# Side-chain substitutions in a minibinder against Doc toxin

The target is Death on curing protein (Doc toxin) from Methylovulum miyakonense.

Target sequence: MVNKIYLAQIYFTDLSAYKIRPILVIKELDNDCICLQLTSQYRDNRIKLTNDDLIDGILKTDSLIIVPKNFTLHKTVLKRYIGEIKREKAVDIYKNFCKEIGCNK

Starting binder: FEFEFEDDNEEDKLENIYYLVLILADDYSPRRLAREIIRILRKKGISVSSFRRYFRRFRRSFPGSIDADFFRRFIRYLQ

A model of the two together, with the target as the first chain:
């Protein structure tokens, strides 16, 4: 599951609304995954992700990874596999994530 | 940290439904899926033509596990 992109379907507390978004799994747990969101909207400090960064699958459009915001999601909400990022891209993302949360100098 | 996804806007409504099509494509025929999507669009007050245009924008970016024939048939039933 790690370094793979899935469509995650999340229901909000009122259960009448849901969102489906692509997410990158950065860590697999027993029943959950730690995930980062993909978006098509540019902002500073978001990490660019294009189809050239994939070893498998296809992105709908050029994307950005939101850091350091993350989610712990139950594996069952990951509804559809989209693709897998290249190892060198994963390293870049992990370094940026660690920088944003203050775990590196 | 917020639990909510970021970048929630009007295009998000179309995008949510686009992603729903991708999730359901493994379980539905193109015709059945188009019927379900039309029902959802009507319930949310979104025109079928607007969604059809949105969906067509990504015809070259459709995930490889969903073939071009499925896409073509789904679009044809989506009126």
């Amino acid at each position: 599951m790690v370094n793979k992109i899935y469509l995650a379907q999340i229901y909000f507390t009122d259960l009448s609304a849901y969102k489906i978004r692509p997410i990158l799994v950065i860590k697999e747990l027993d029943n959950d995954c730690i995930c980062l969101q993909l978006t098509s909207q540019y902002r500073d400090n978001r990490i660019k992700l294009t189809n050239d960064d994939l070893i498998d699958g296809i992105l709908k459009t050029d994307s950005l990874i939101i850091v350091p915001k993350n989610f712990t999601l139950h594996k069952t909400v990951l509804k559809r596999y989209i693709g897998e990022i290249k190892r060198e891209k994963a390293v870049d993302i992990y370094k940026n994530f660690c920088k944003e949360i203050g775990c590196n100098k | 940290f917020e639990f909510e996804f970021e970048d929630d806007n009007e295009e998000d409504k179309l995008e949510n439904i686009y992603y729903l099509v991708l999730i359901l494509a493994d379980d539905y025929s193109p015709r059945r899926l188009a019927r379900e999507i039309i029902r959802i669009l009507r319930k949310k007050g979104i025109s079928v033509s607007s969604f059809r245009r949105y969906f067509r924008r990504f015809r070259r970016s459709f995930p490889g596990s969903i073939d071009a024939d499925f896409f073509r048939r789904f679009i044809r039933y989506l009126q």

The structures and binding effects described here are computed predictions, not measurements.

## Step 1: F5I+D7H+D26N

In the binder's N-terminal loop, F5 lay against target I10, K19, R21, Q37 and F71, while D7 hydrogen-bonded to target T39, touched Q41 and formed salt bridges with R43 and R46. D26, in helix 1, paired with target R80.

Predicted binding was far weaker with F5I+D7H+D26N, and the variant had no reliable pose. Losing an aromatic ring and the charges facing the target's arginines could each have contributed. The starting design remained the current lead.

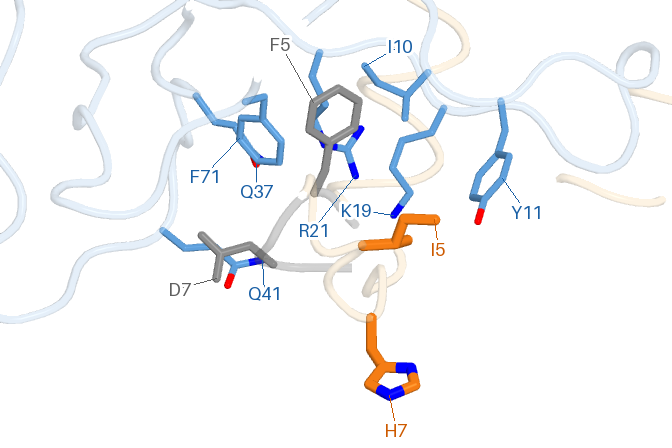
F5I and D7H near target I10, K19, R21 and Q41, with old side chains gray, new ones orange and target residues blue. Dashes in these pictures mark polar contacts in a single prediction; some don't hold up in repeat predictions, and the text doesn't count them.

## Step 2: F5L

This substitution changed only binder F5, whose ring sat among target I10, F71 and their neighbours.

Predicted binding fell sharply, with no dependable placement on the target, and F5L was dropped. Leucine is hydrophobic but smaller and not flat, so the starting pose probably relied on the ring's size or shape.

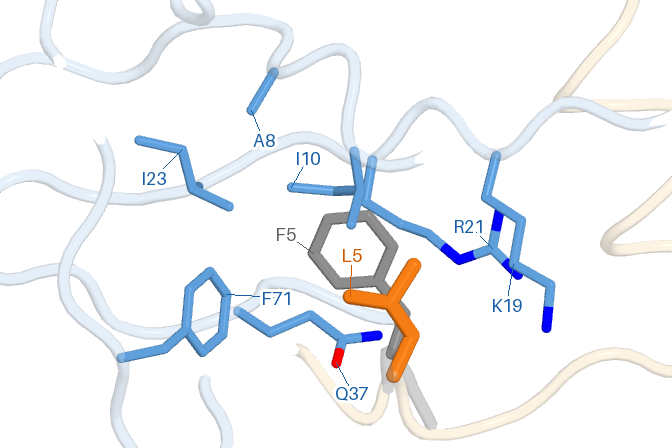
F5L with target I10, K19, R21, Q37 and F71.

## Step 3: E2N

Binder E2, near the start of the loop, had no lasting contact with the target.

E2N left predicted binding essentially unchanged and was not kept. Asparagine found no partner either, suggesting that the charge here mattered little.

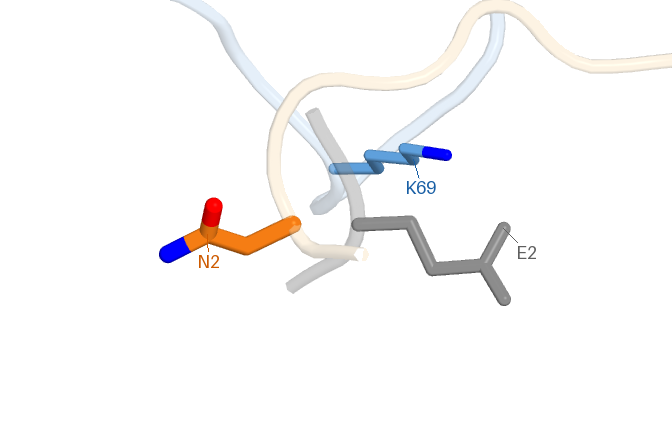
E2N with target K69.

## Step 4: E6Q+L20G+L22A

Binder E6 paired with target K69, touched I66 and hydrogen-bonded through its backbone to Q37. In helix 1, L20 rested on target I20, and L22 met target L7 while its backbone bonded to R80.

The variant's predicted binding was much weaker, and the current lead stood. No convincing pose emerged. The set removed a charge and trimmed hydrophobic side chains, and glycine also tends to loosen helices, so several causes were plausible.

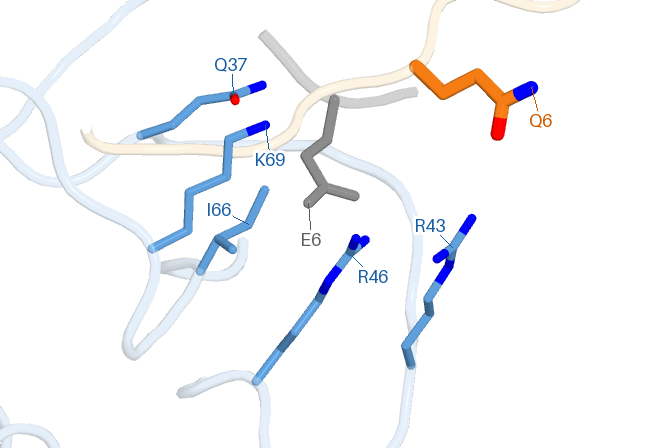
E6Q, overlaid on the earlier pose, with target Q37, I66 and K69.

## Step 5: F1Y+Y54P

Binder F1 had no regular partner on the target. Y54, in helix 3, hydrogen-bonded to target K60.

Together the substitutions greatly weakened predicted binding, left the pose uncertain and were discarded. Proline cannot supply tyrosine's hydrogen bond and often disrupts helices, making Y54P the likelier cause, though it was not tested alone.

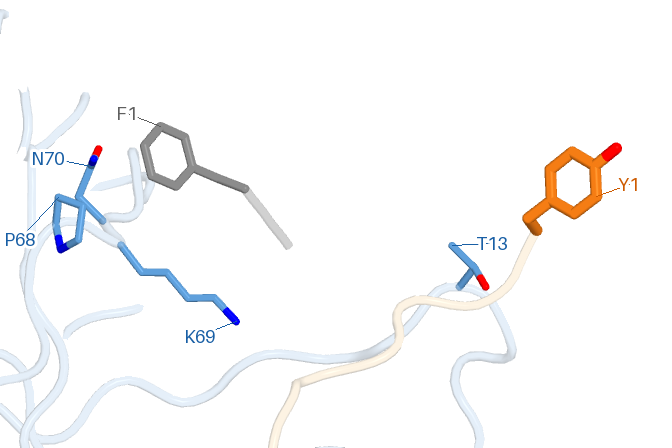
F1Y, overlaid on the earlier pose, with target T13, P68, K69 and N70.

## Step 6: D8L+F58H

Binder D8 formed a salt bridge from the loop to target K19, and F58 in helix 3 leaned on target K60.

Predicted binding was far weaker, so neither substitution was retained. The complex could not be modelled with confidence. Leucine cannot pair with lysine's charge and histidine is more polar than phenylalanine, but this step could not separate those effects.

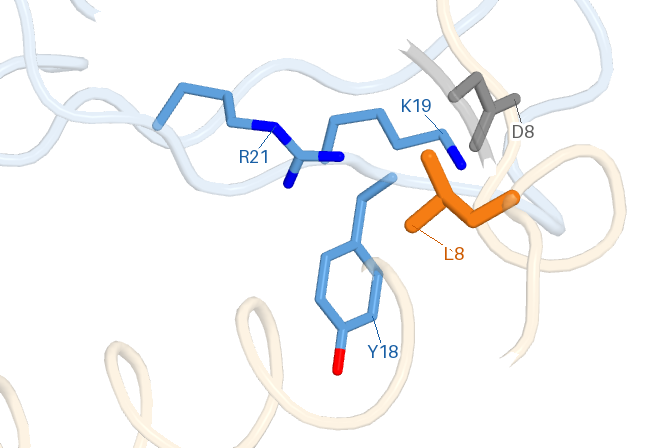
D8L, overlaid on the earlier pose, with target Y18, K19 and R21.

## Step 7: N16Q

From helix 1, binder N16 hydrogen-bonded to the backbone of target Y18 and I20, bonded to R21 and touched K19.

N16Q gave stronger predicted binding and became the current lead.

Glutamine kept the bond to the target's I20 backbone and lay against K19 and I20, giving up the bonds to Y18 and R21. The binder's loop contacts changed too: F1 reached target F71, F5 exchanged Q37 and F71 for F12, and E4 lost a backbone bond to K69. Binder S61 also met target I58. The extra methylene may have let the amide keep a polar anchor while fitting the strand more closely.

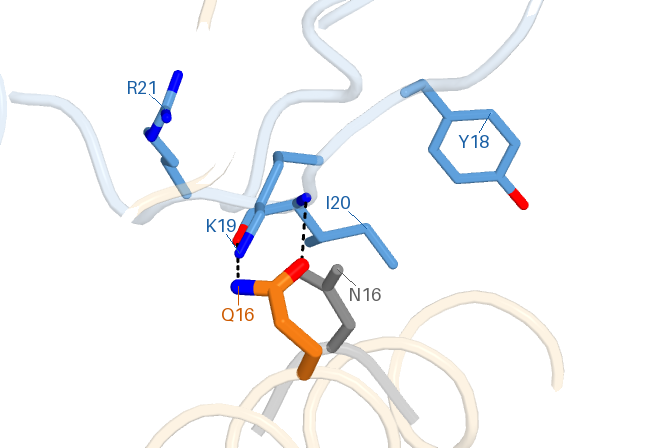
N16Q with target Y18, K19, I20 and R21.

## Step 8: Q16L+A25V

Both sites lay in binder helix 1. Q16 contacted target K19 and bonded to the I20 backbone, while A25 only grazed target R80.

Predicted binding dropped steeply, without a trustworthy pose, and the current lead kept Q16 and A25. Leucine lacks the amide that both asparagine and glutamine offered the target backbone. That may explain the loss, although valine is also less suited to helices than alanine.

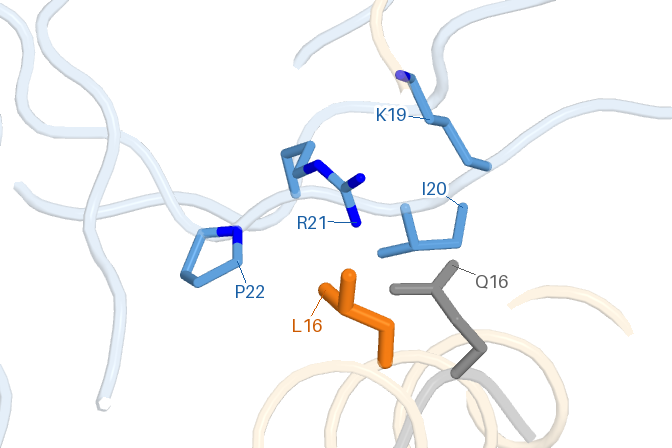
Q16L with target K19, I20, R21 and P22.

## Step 9: L22R

Binder L22 sat against target L7, with its backbone hydrogen-bonded to R80.

L22R alone made predicted binding far weaker and was rejected. With no credible pose to inspect, the likely explanation was that a long, positively charged side chain suited neither the hydrophobic L7 nor the nearby positive R80.

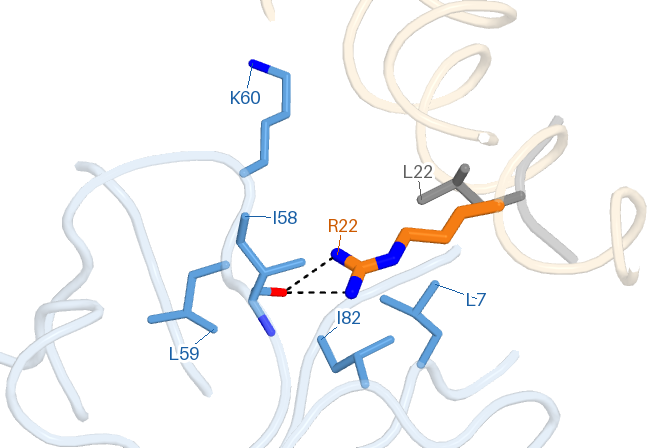
L22R with target L7, I58, L59, K60 and I82.

## Step 10: E4A+S61A+G64K

Binder E4 only brushed target R21. In the loop after helix 3, S61 touched target I58 and K60, while G64 had no stable contact.

Predicted binding was far stronger, and all three substitutions entered the current lead.

The pose shifted. Binder A4 settled against target F12 and formed a backbone-to-backbone hydrogen bond with Y18. Binder F3 left target I10 and F71 for Y18 and I20, and F1 also left F71. A61 touched target I58, while K64 had no steady partner. A small, uncharged residue at position 4 may have let the loop lie along the target's strand, but no variant isolated its contribution.

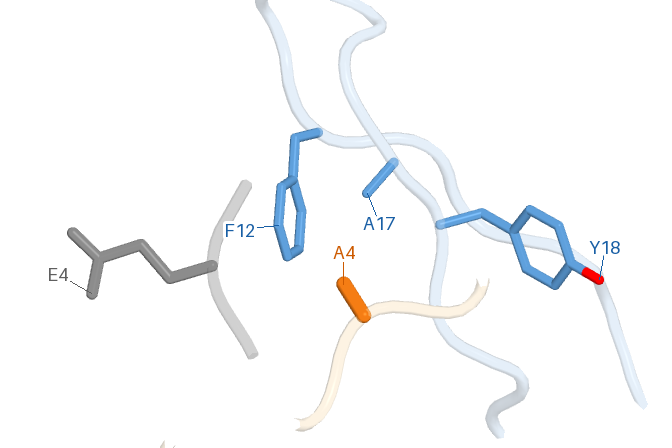
E4A with target F12, A17 and Y18, the old binder overlaid on the new pose.

## Step 11: L22I+F58E+S65G

Binder L22 contacted target L7 and R80, F58 rested on target K60, and the loop residue S65 hydrogen-bonded to R80.

This combination was much weaker in predicted binding and was set aside. Binder I22 preserved leucine's contacts, E58 still touched K60 without forming a salt bridge, and K64 gained one with target D56. G65, however, lost its hold on R80. That missing bond, the lost aromatic ring or isoleucine's branching within the helix could each have been costly.

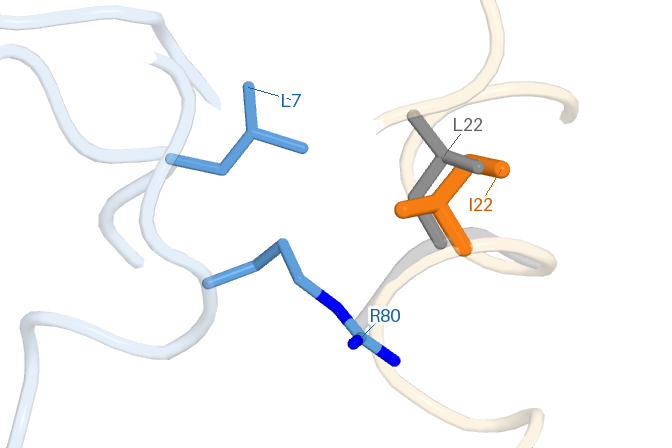
L22I with target L7 and R80.

## Step 12: E2P+F3L

In the shifted pose, binder E2 skimmed target S16, A17 and Y18, and F3 lay on target Y18 and I20.

The pair strengthened predicted binding and was carried into the current lead.

Binder P2 nestled against target A17 and Y18, adding a backbone-to-backbone hydrogen bond with Y18. L3 kept phenylalanine's partners, while A61 lost contact with target I58. Proline restricts backbone motion and may have held the loop in a shape suited to the strand, although the gain belonged to the pair.

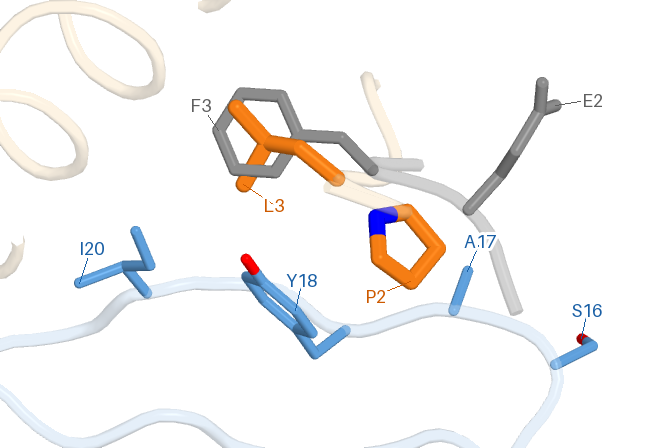
E2P and F3L with target S16, A17, Y18 and I20.

## Step 13: S65I

Binder S65 offered a small polar side chain that hydrogen-bonded to target R80.

With S65I, predicted binding was weaker, and serine stayed. Isoleucine reached target I58, R80 and I82 and bonded to R80 through its backbone, while binder A61 and K64 also met I58. However, binder Y54 lost its hydrogen bond to target K60. The added hydrophobic contact apparently did not make up for losing that bond and serine's hydroxyl.

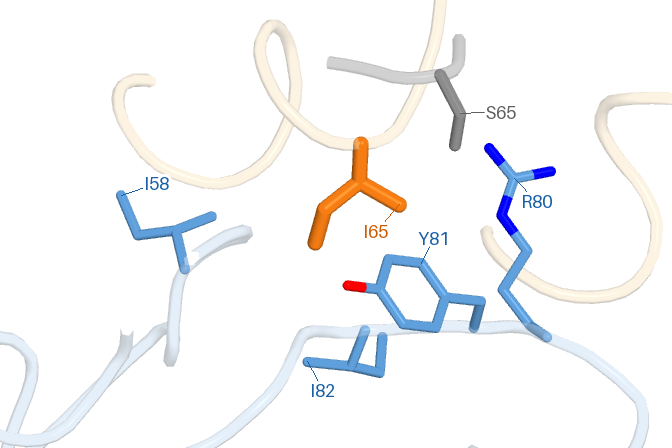
S65I with target I58, R80, Y81 and I82, the old binder overlaid on the new pose.

## Step 14: I38R

Binder I38, in helix 2, made no sustained contact with the target.

Predicted binding was about the same, so I38R was not adopted. Arginine also stayed clear of the target. Contacts appeared between binder E6 and target K19 and between binder A61 and target I58, without evident benefit.

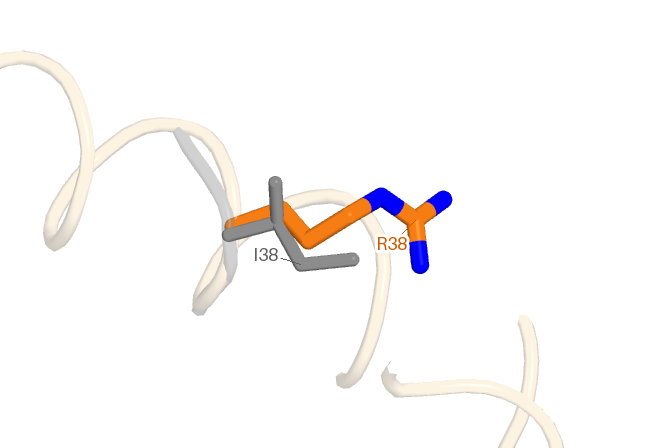
I38R, with no target residue close enough to be drawn.

## Step 15: F1P+D8L

Binder F1 lightly touched target Y18, and D8 by now had no consistent target partner.

A large drop in predicted binding followed, leaving the current lead unchanged. Neither new residue engaged the target. Binder P63 gained contact with target I82, but P2 lost its contacts with A17 and Y18, including the backbone bond. The loop's tip seemed to have lifted away, though the contacts did not show why.

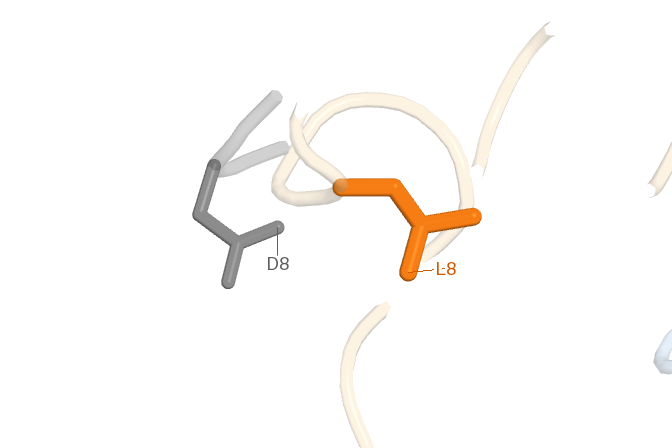
D8L, the old binder overlaid on the new pose, with no target residue close enough to be drawn.

## Step 16: F1P+R73E

Here the substitution of binder F1, at the edge of target Y18, accompanied a charge reversal at R73, a helix 4 residue with no steady target contact.

Predicted binding held about level, and the pair was not kept. Binder P1 touched target Y11 and A17, and A61 met I58, while P2 no longer rested against Y18. E73 found no partner. The tolerance of F1P here pointed toward D8L, or its pairing with F1P, as the problem in step 15.

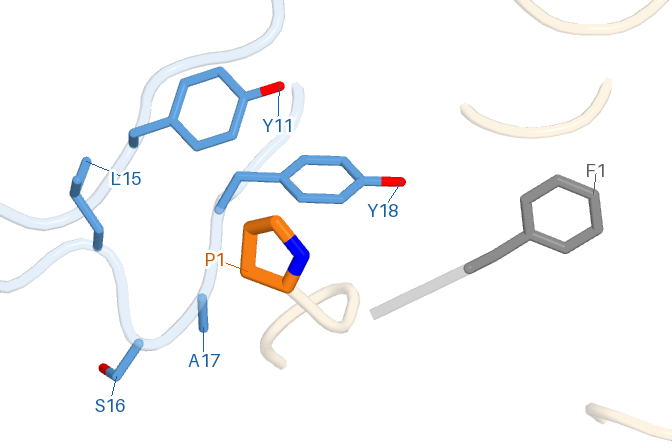
F1P with target Y11, S16, A17 and Y18, the old binder overlaid on the new pose.

## Step 17: F1P+S50A+F58H

Binder F1 grazed target Y18. In helix 3, S50 had no persistent target contact and F58 lay against target K60.

There was no clear change in predicted binding, and the current lead stood. Binder P1 met target Y11 and A61 met I58, while P2 lost its snug fit against A17 and Y18. A50 stayed out of contact. H58 still rested on K60, suggesting that another flat ring could serve there.

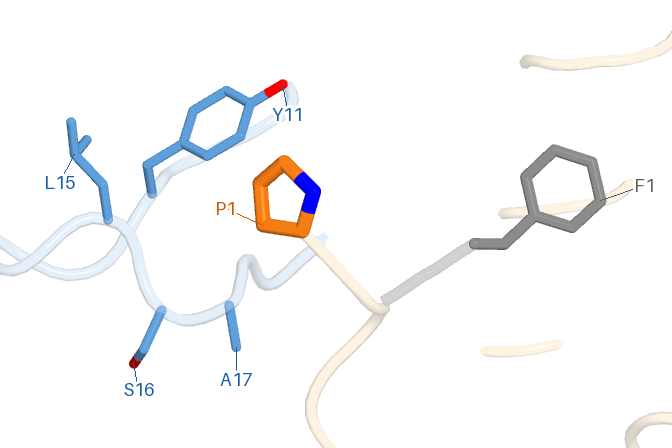
F1P with target Y11, L15, S16 and A17, the old binder overlaid on the new pose.

## Step 18: F1P+F58H+S65I

This set replaced binder F1 near target Y18, F58 against target K60, and S65, the hydrogen-bond partner of target R80.

Predicted binding was weaker, and the set was dropped. P1 touched target Y11 and H58 stayed on K60, but I65 made only glancing contact with R80 and Y81. Binder P2 lost its close fit on target Y18, and binder I23 left target Q9. S65I was the likeliest cause, since it had weakened predicted binding alone and the other two were tolerated in step 17.

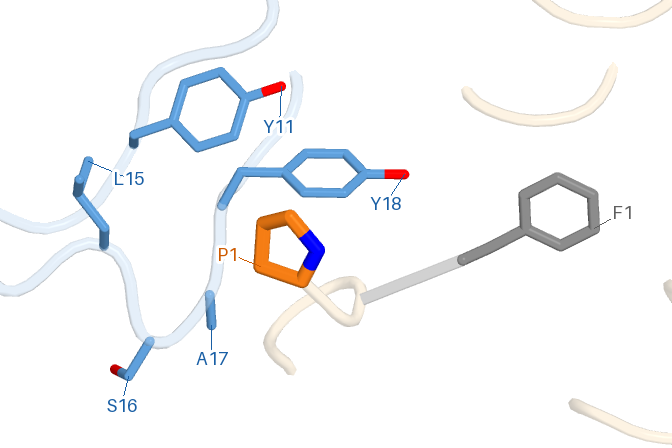
F1P with target Y11, S16, A17 and Y18, the old binder overlaid on the new pose.

## The final design

The best design was the lead from step 12, carrying E2P+F3L+E4A+N16Q+S61A+G64K. Its interface was modelled with confidence, and its predicted binding was far stronger than the starting design's.

Final binder: FPLAFEDDNEEDKLEQIYYLVLILADDYSPRRLAREIIRILRKKGISVSSFRRYFRRFRRAFPKSIDADFFRRFIRYLQ

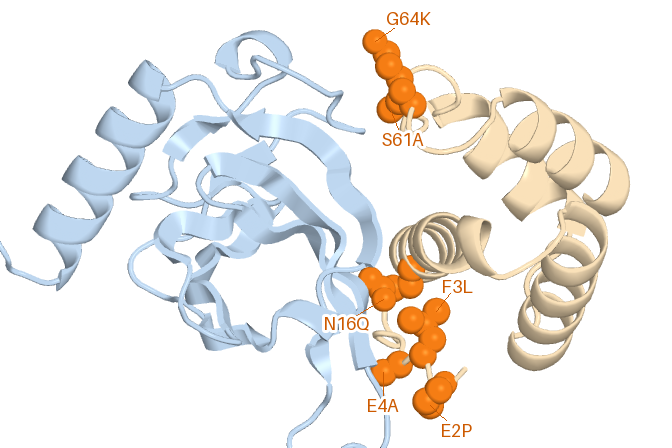
The final complex, with the target pale blue, the binder pale orange and side chains that differ from the start as orange spheres.

## What the target wants

The predictions favored a binder loop lying along target Y18, with compact nonpolar residues at positions 2 to 4. Binder P2 and A4 bonded to Y18 backbone to backbone, while that stretch covered target F12, A17, K19 and I20.

In helix 1, they favored glutamine at position 16, bonded to the target's I20 backbone, and hydrophobic bulk from binder Y19, L20, L22 and I23 over target L7, I20 and P22.

Around the target's positive side chains, the favored design combined charge pairing, hydrogen bonds and close contact. Target K60 met binder E15, the Y54 hydroxyl and the rings of Y18, Y19 and F58. Target R80 met binder D26 and S65, flanked by P63 and I66. Several of these residues were never varied alone, so their roles were inferred from the modelled structure.

The predictions argued against arginine at binder position 22, isoleucine at 65 and, in the starting pose, leucine at 5. Q16L, Y54P and D8L appeared only in combinations with much weaker predicted binding and warranted caution. Changes away from the interface, such as I38R, offered no predicted gain.